# Fitting a nanobody to an HD domain-containing protein

A tryptophan on one of the target's helices meets an isoleucine, a leucine and a phenylalanine from the starting nanobody. The target is an HD domain-containing protein from Chloroflexota. All structures and binding effects here are computational judgments, not measurements.

Target sequence: MPKSNKKSSNKKKPWRKTVKKAMKKATEAEAEQRFGTADPLFNYRWEHVTAVVTLALKLAELTGADAEVVEAAAWLHDVRKDTAANHAREGAKAAHEILPTTDFPKKKIGHVAKVIRSHQGLWRKKPLKDLEAQVLWDADKLAKIGLTSLFHFMPLIVMQGNGRTTPSLIENARSNNKWLPKTVSSMHTEPAKKAAKKRLKRFNKLLKNLEAELQGEDLLD

Starting nanobody: EVQLLESGGGEVQPGGSLRLSCAASGFDIEISMLSWYRQAPGKQREWVSHIELFGITYYAESVKGRFTISRDNAKNTLYLQMSSLRAEDTAVYYCARYSNEDDDGEIVWGQGTLVTVKP

In silico complex, binder last:
Amino acid sequence: MPKSNKKSSNKKKPWRKTVKKAMKKATEAEAEQRFGTADPLFNYRWEHVTAVVTLALKLAELTGADAEVVEAAAWLHDVRKDTAANHAREGAKAAHEILPTTDFPKKKIGHVAKVIRSHQGLWRKKPLKDLEAQVLWDADKLAKIGLTSLFHFMPLIVMQGNGRTTPSLIENARSNNKWLPKTVSSMHTEPAKKAAKKRLKRFNKLLKNLEAELQGEDLLD
Amino acid sequence: EVQLLESGGGEVQPGGSLRLSCAASGFDIEISMLSWYRQAPGKQREWVSHIELFGITYYAESVKGRFTISRDNAKNTLYLQMSSLRAEDTAVYYCARYSNEDDDGEIVWGQGTLVTVKP
Repeated sequence: MPKSNKKSSNKKKPWRKTVKKAMKKATEAEAEQRFGTADPLFNYRWEHVTAVVTLALKLAELTGADAEVVEAAAWLHDVRKDTAANHAREGAKAAHEILPTTDFPKKKIGHVAKVIRSHQGLWRKKPLKDLEAQVLWDADKLAKIGLTSLFHFMPLIVMQGNGRTTPSLIENARSNNKWLPKTVSSMHTEPAKKAAKKRLKRFNKLLKNLEAELQGEDLLD
Repeated sequence: EVQLLESGGGEVQPGGSLRLSCAASGFDIEISMLSWYRQAPGKQREWVSHIELFGITYYAESVKGRFTISRDNAKNTLYLQMSSLRAEDTAVYYCARYSNEDDDGEIVWGQGTLVTVKP
């Protein structure tokens, strides 16, 4: 009776729970390093990763991408966003270390790692060819555009001690226009292209309206 | 082309301070990830600090509270203010740039600047 194979396969961890836990632990280590506590007032990294997972799964549904590959890559994509400058390469290594200990399909692990490796940067000149890589890229960059990104970055900037006044927070946000149009142009999937353009437009309209309110311009006819 | 030129290294007494500079050309430092690394004689190059797109800073545990990374976007220059220097901080210090483009995360290195903390 082939008992060793049954015994081995029955003890594999649930992959989704495992990658969530690994990512949560990584966010706590990052926060400890940056803010002196594993429990910061605002956990930017966790908020970012969870937003990316949501967007990536919706994009996978819309494009036909492998949701299992996309979700695992999304959970792990920033797991090494601690001290190493090449977090995408280190995140791909982490996928090869973590996923084999789980019930995640072994034949898909290499694909997850390549998807994570490909997500580095804020914009691209050469489009990605792999659909799952496109979906993760689009979800990750889309999370950095628009009104949602404003609410992610402003608490982070304040906790860093850099946002001392409302005008300085607005100027910090406005300076993102140095790169946001390039990021919008780097989207691959049609849903993400459309959403990114809308998000950039809303972002800039909000900043314009905030400046007008601060100057009392909305009191004029 | 992309270039990084470090300066400001030298000899200091224990407890002293130095400010390293890294003049950048060929790219905009405001929208880049920039790092300081160091390599002591006979040791591997180690990460010291980096600054991200939004001015978010990170430090190695060994330098936290003593070193401050900053940048001057108008001068396109990265800095490392080092204080409370110790003998173990003696190393060649390198500035490094990580691409925000699709170049597979290649690192551009400066030539380095020597910091010597007298025993």

That tryptophan is the target's W179. Each step makes substitutions in the parent, the best binder so far.

## Step 1: G55D+N100F+D102T+D104E

Should these substitutions be made, recognition of the target is predicted to improve. In CDR3, T102 gives up a salt bridge to target R124 but hydrogen-bonds to the backbone of Q120 and W123, while binder D103 takes over the bridge. F100 keeps the asparagine's backbone bonds to target L122 and W123; D55 and E104 make little or no contact. A better-seated CDR3 may explain the gain, though no substitution is isolated. All four carry forward.

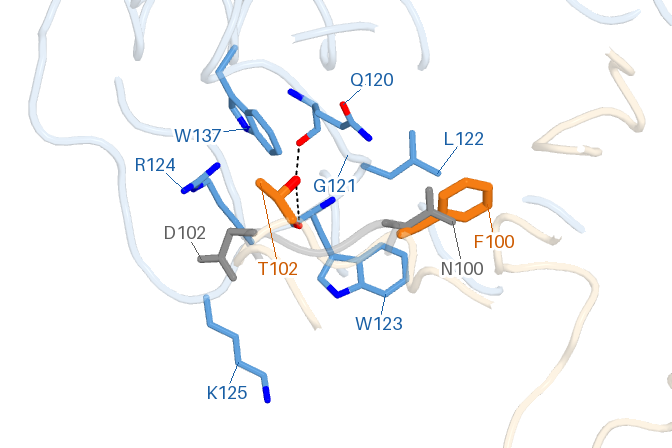
D102T and N100F near target Q120, W123 and R124, with old side chains gray, new ones orange and target residues blue. Each close-up shows one of several predicted models, with close polar atoms joined by dashes; the text goes by what most predictions agree on, which may be fewer bonds.

## Step 2: L53W+Y58L

This variant, set against the parent, is a far weaker predicted binder. In the parent's CDR2, L53 rests against target L122 and W179, and Y58 hydrogen-bonds to target E30 and R45. The variant cannot be placed reliably, so crowding by tryptophan and loss of the tyrosine's bonds are only possible causes.

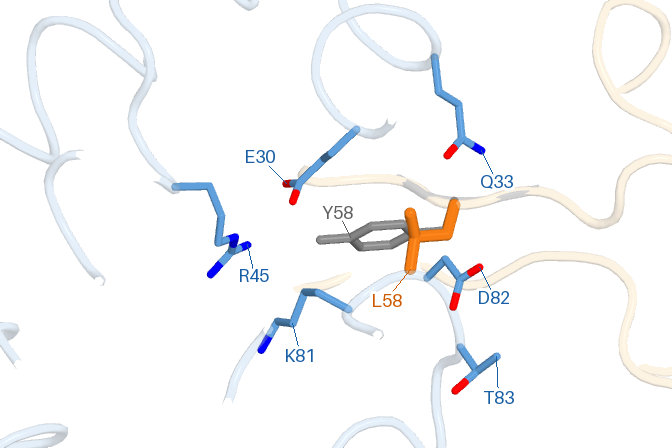
Y58L beside target E30, R45 and K81.

## Step 3: G105P

For G105P, the model expects binding to rise. This CDR3 glycine has no lasting contact, and proline only grazes target N86. Elsewhere, binder I31 gains packing with target W123 and binder H50 with A85, while F100 trades its backbone bonds for contact with Q120. Proline restricts the backbone and may favor a useful loop shape. It joins the parent.

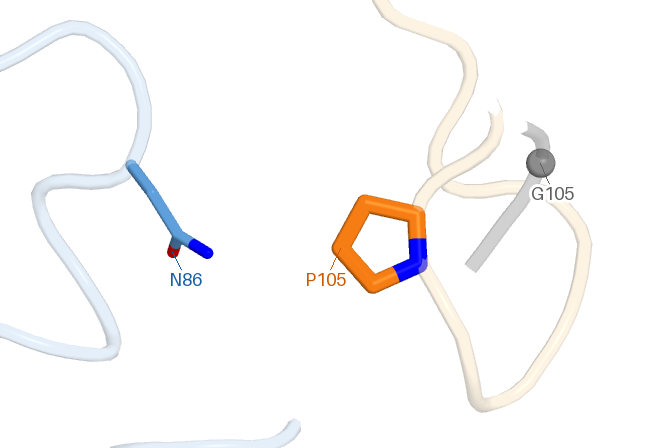
G105P near target N86.

## Step 4: F54T

Should F54T be made, predicted recognition deteriorates sharply. The parent's F54, in CDR2, lies against target F153 and N176, with its backbone bonded to Q160. With threonine, no dependable binding arrangement emerges. A short, branched side chain probably cannot replace the ring against these helices.

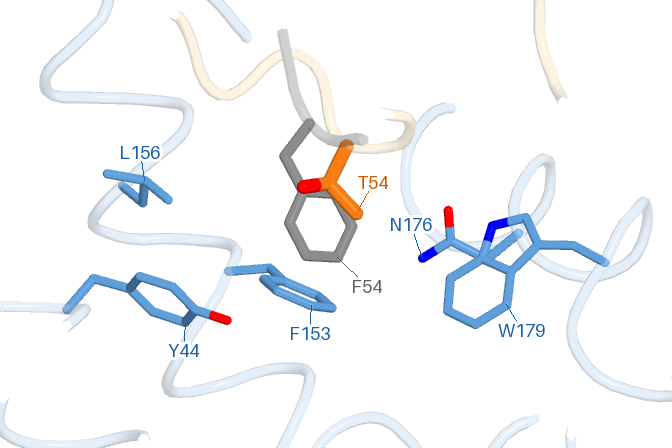
F54T among target F153, L156, N176 and W179.

## Step 5: I56R+D103L

Compared with the parent, this variant is modelled as a much weaker binder. In the parent, I56 contacts target R34 and L156, and D103 forms salt bridges with R124 and K126. Arginine would bring positive charge toward R34, and leucine cannot form those bridges. Either could hurt, but the variant's placement is too uncertain to tell.

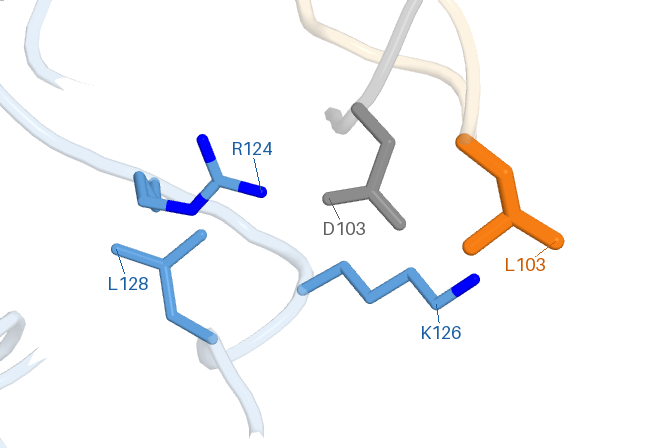
D103L beside target R124, K126 and L128.

## Step 6: I31W

For I31W, the model expects binding to fall steeply. In CDR1, isoleucine touches target W123, K178 and W179, spanning a loop and a helix. Tryptophan keeps the helix contacts and adds S175 and N176, but loses W123. The smaller side chain seems to fit this junction better.

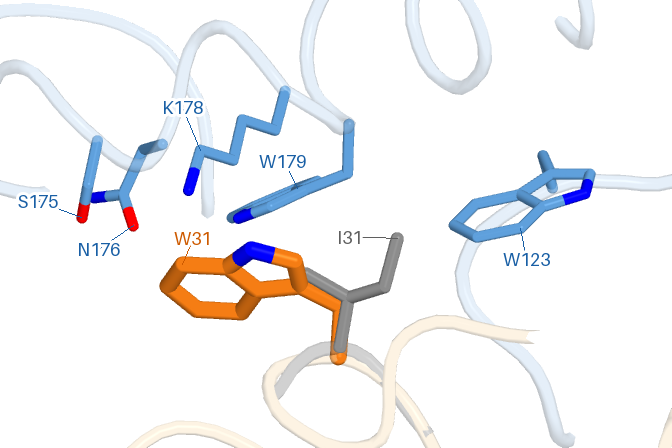
I31W among target W123, K178 and W179.

## Step 7: F100H+E101V

With this pair, recognition is expected to deteriorate greatly. H100 retains packing with target Q120 but not G121. The parent's E101 hydrogen-bonds to target W123, forms a salt bridge with K125 and pairs with the backbone of K125 and K126; valine merely brushes that loop. Losing this network is the likelier cause, though histidine may contribute.

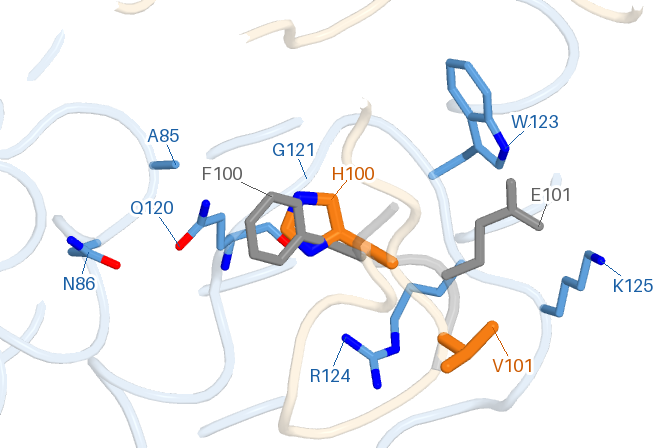
E101V and F100H near target Q120, W123 and K125.

## Step 8: M33E+Y98T

This variant is a stronger predicted binder than the parent. M33 in CDR1 and Y98 in CDR3 both lean on target A85, whereas their replacements make little or no contact. In CDR2, H50 and Y58 now reach target A84 and the T57 backbone bonds to R34, although Y58 leaves target E30. Removing bulk near A85 may let CDR2 settle differently. Both substitutions are kept.

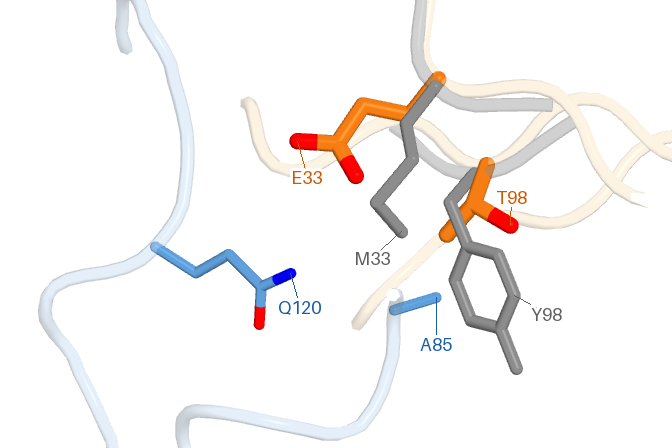
M33E and Y98T near target A85 and Q120.

## Step 9: F100N

For F100N, the model expects binding to fall. The restored asparagine exchanges packing against target Q120 and G121 for backbone bonds with L122 and W123. However, binder E101 loses its backbone pairing with K125 and K126, and D103 its bridge to K126. Phenylalanine may therefore help by positioning its neighbors.

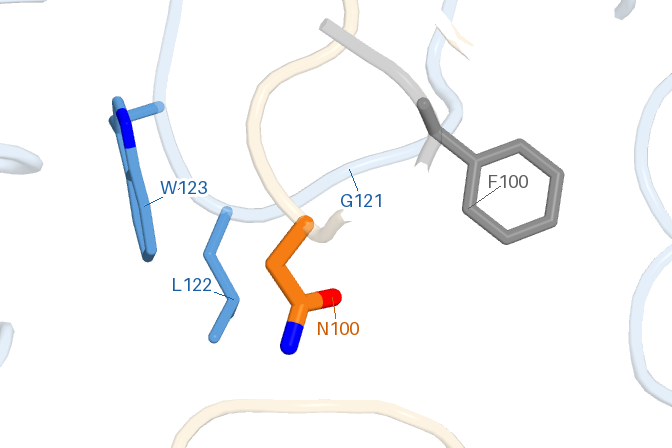
F100N beside target G121, L122 and W123.

## Step 10: F54M+I56L+F100V+T102K

Should these substitutions be made, predicted recognition deteriorates. M54 keeps target F153 but exchanges L156 for I157, and L56 keeps the isoleucine's partners. V100 loses target G121, while K102 loses the threonine's contact with K126, perhaps through charge repulsion. The cost cannot be assigned to any one change.

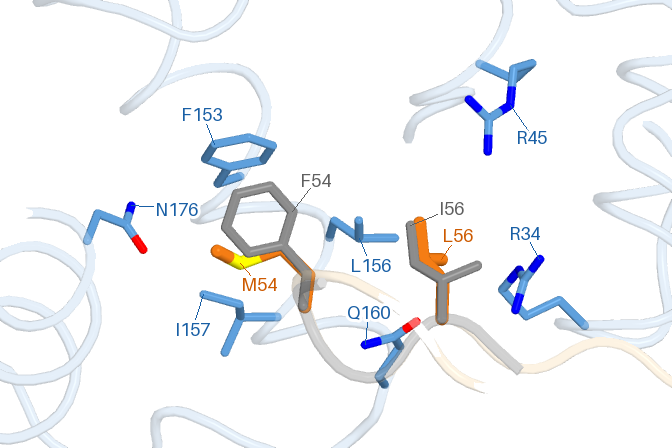
F54M and I56L near target R34, F153, L156 and I157.

## Step 11: I31E+I56D

Set against the parent, this variant is computed to bind far more weakly. E31 gains a salt bridge to target K182 but stops packing against K178 and W179. D56 likewise gains a bridge to target R34 and loses L156. Binder D28 also loses its bridge to K178. Charged groups are costly to remove from water, and the new pairs apparently cannot repay the lost nonpolar contact.

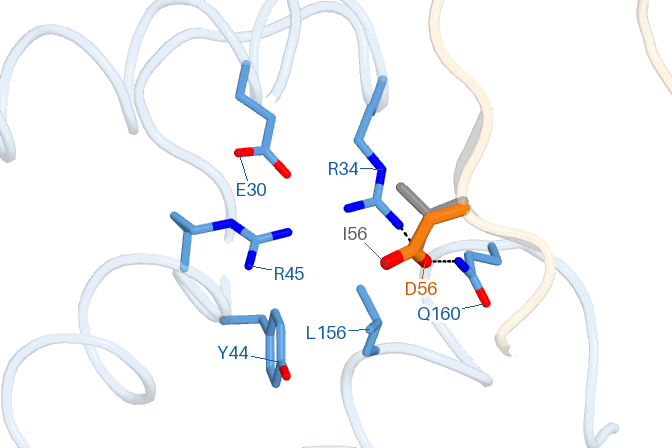
I56D among target R34, L156 and Q160.

## Step 12: E30D+T98Y+S99N+F100N

Here the model expects a large fall in binding. Binder D30 keeps the bridge to target K178 but loses the hydrogen bond to S175. Y98 returns to target A85, position 99 stays out of contact, and N100 only skims G121 and W123. Binder T57 and E101 lose hydrogen bonds too. Reversing two earlier substitutions may unsettle both CDR2 and CDR3.

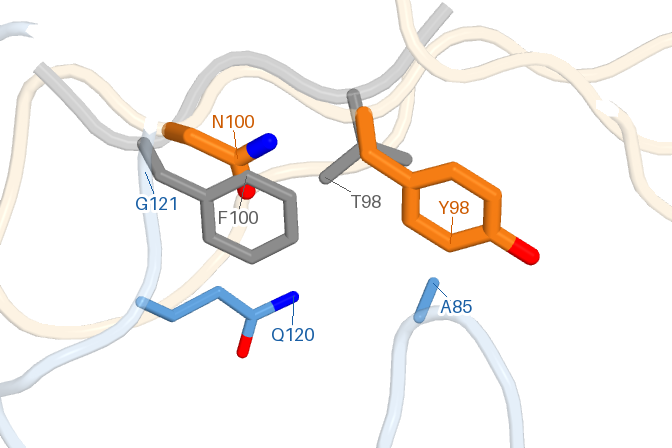
F100N and T98Y near target A85, Q120 and G121.

## Step 13: E30D+L53D+I56L+D103K

With these substitutions, recognition is predicted to deteriorate. D53 leaves target W179 and forms a salt bridge with K144. K103 forfeits the bridges to target R124 and K126, placing a positive charge by a positive loop. D30 again loses target S175, while L56 adds Y44. Positions 53 and 103 are plausible causes, but neither is tested alone.

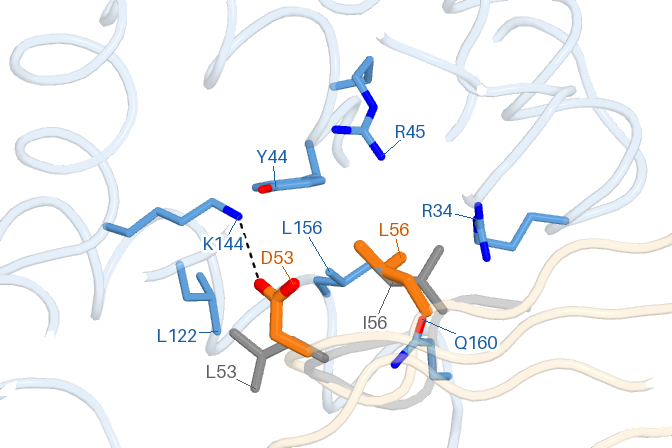
I56L and L53D near target R34, Y44, L122 and K144.

## Step 14: I29V+E30S+S99N+T102G

This variant is predicted to bind about as well as the parent. Binder positions 29 and 99 make no lasting contact before or after. S30 replaces the salt bridge to target K178 with a hydrogen bond, and G102 swaps packing against K126 for a backbone bond to R124. These trades appear roughly even, and the parent is retained.

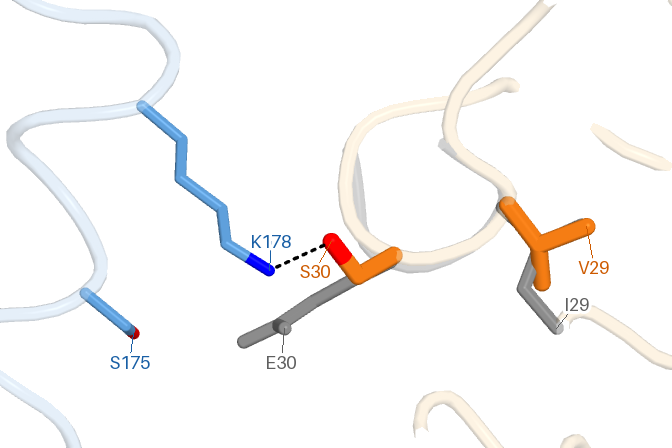
E30S and I29V with target S175 and K178.

## Step 15: E30S

For E30S alone, the model expects binding to hold roughly steady. Serine loses the bond to target S175 and the bridge to K178, but hydrogen-bonds to that lysine; framework K64 gains a bond to target Q33. The charge at binder position 30 thus seems dispensable. The parent keeps its glutamate.

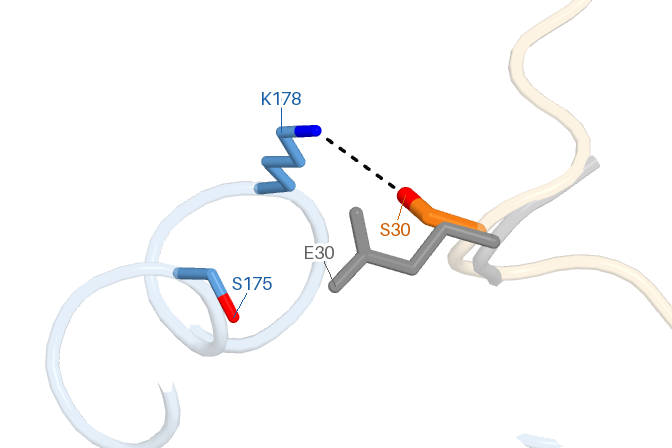
E30S beside target S175 and K178.

## Step 16: F54S+Y58F

Should this pair be introduced, modelled recognition deteriorates. S54 keeps contact with target F153 and the backbone bond to Q160, but loses L156. F58 still lies against target K81 and A84, yet lacks the hydroxyl to bond with R45. Either loss could explain the decline.

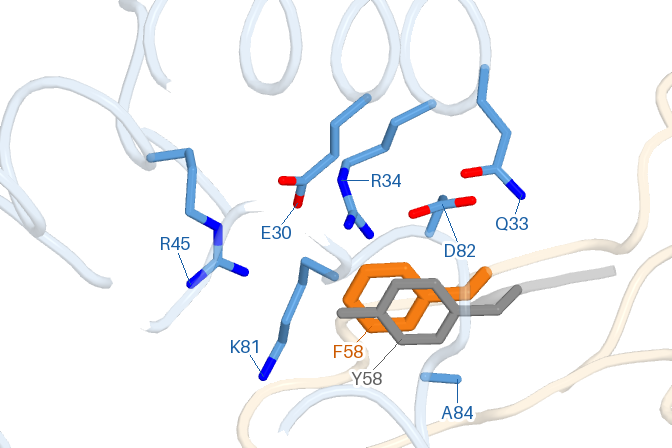
Y58F among target R45, K81 and A84.

## What this target wants

The best design comes from step 8 and carries M33E+G55D+Y98T+N100F+D102T+D104E+G105P. It is predicted to bind far better than the starting nanobody, with a confidently modelled interface.

Final sequence: EVQLLESGGGEVQPGGSLRLSCAASGFDIEISELSWYRQAPGKQREWVSHIELFDITYYAESVKGRFTISRDNAKNTLYLQMSSLRAEDTAVYYCARTSFETDEPEIVWGQGTLVTVKP

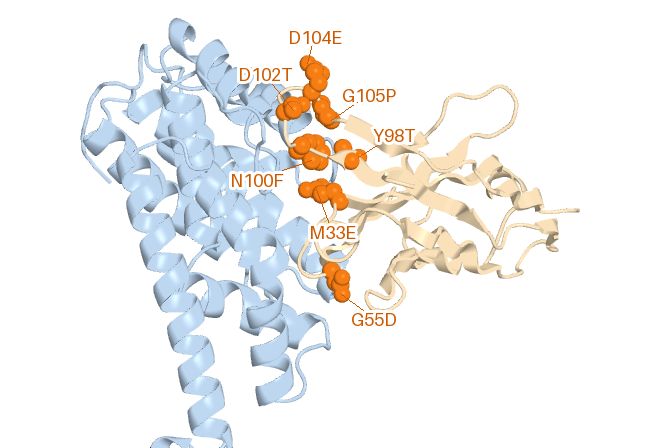
The final complex, with the target pale blue, the binder pale orange and side chains that differ from the start as orange spheres.

The predictions favor a nonpolar center on the binder: medium-sized aliphatic residues at 31 and 53 against target W179, phenylalanine at 54 against F153 and L156, and an aliphatic residue at 56 beside L156. Around it, the best design has Y58 bonded to target R45, and acidic D28 and E52 paired with target K178 and K81.

In CDR3, they favor phenylalanine at 100, proline at 105, and acids at 101 and 103 facing the target's basic R124, K125 and K126. Binder E33 and T98 are favored as a pair, while position 30 tolerates serine.

They argue against tryptophan at 31 and a small polar residue at 54. On the less direct evidence of combined substitutions, they also discourage removing the acids at 101 and 103 or putting charge into the nonpolar center, even where a new salt bridge forms.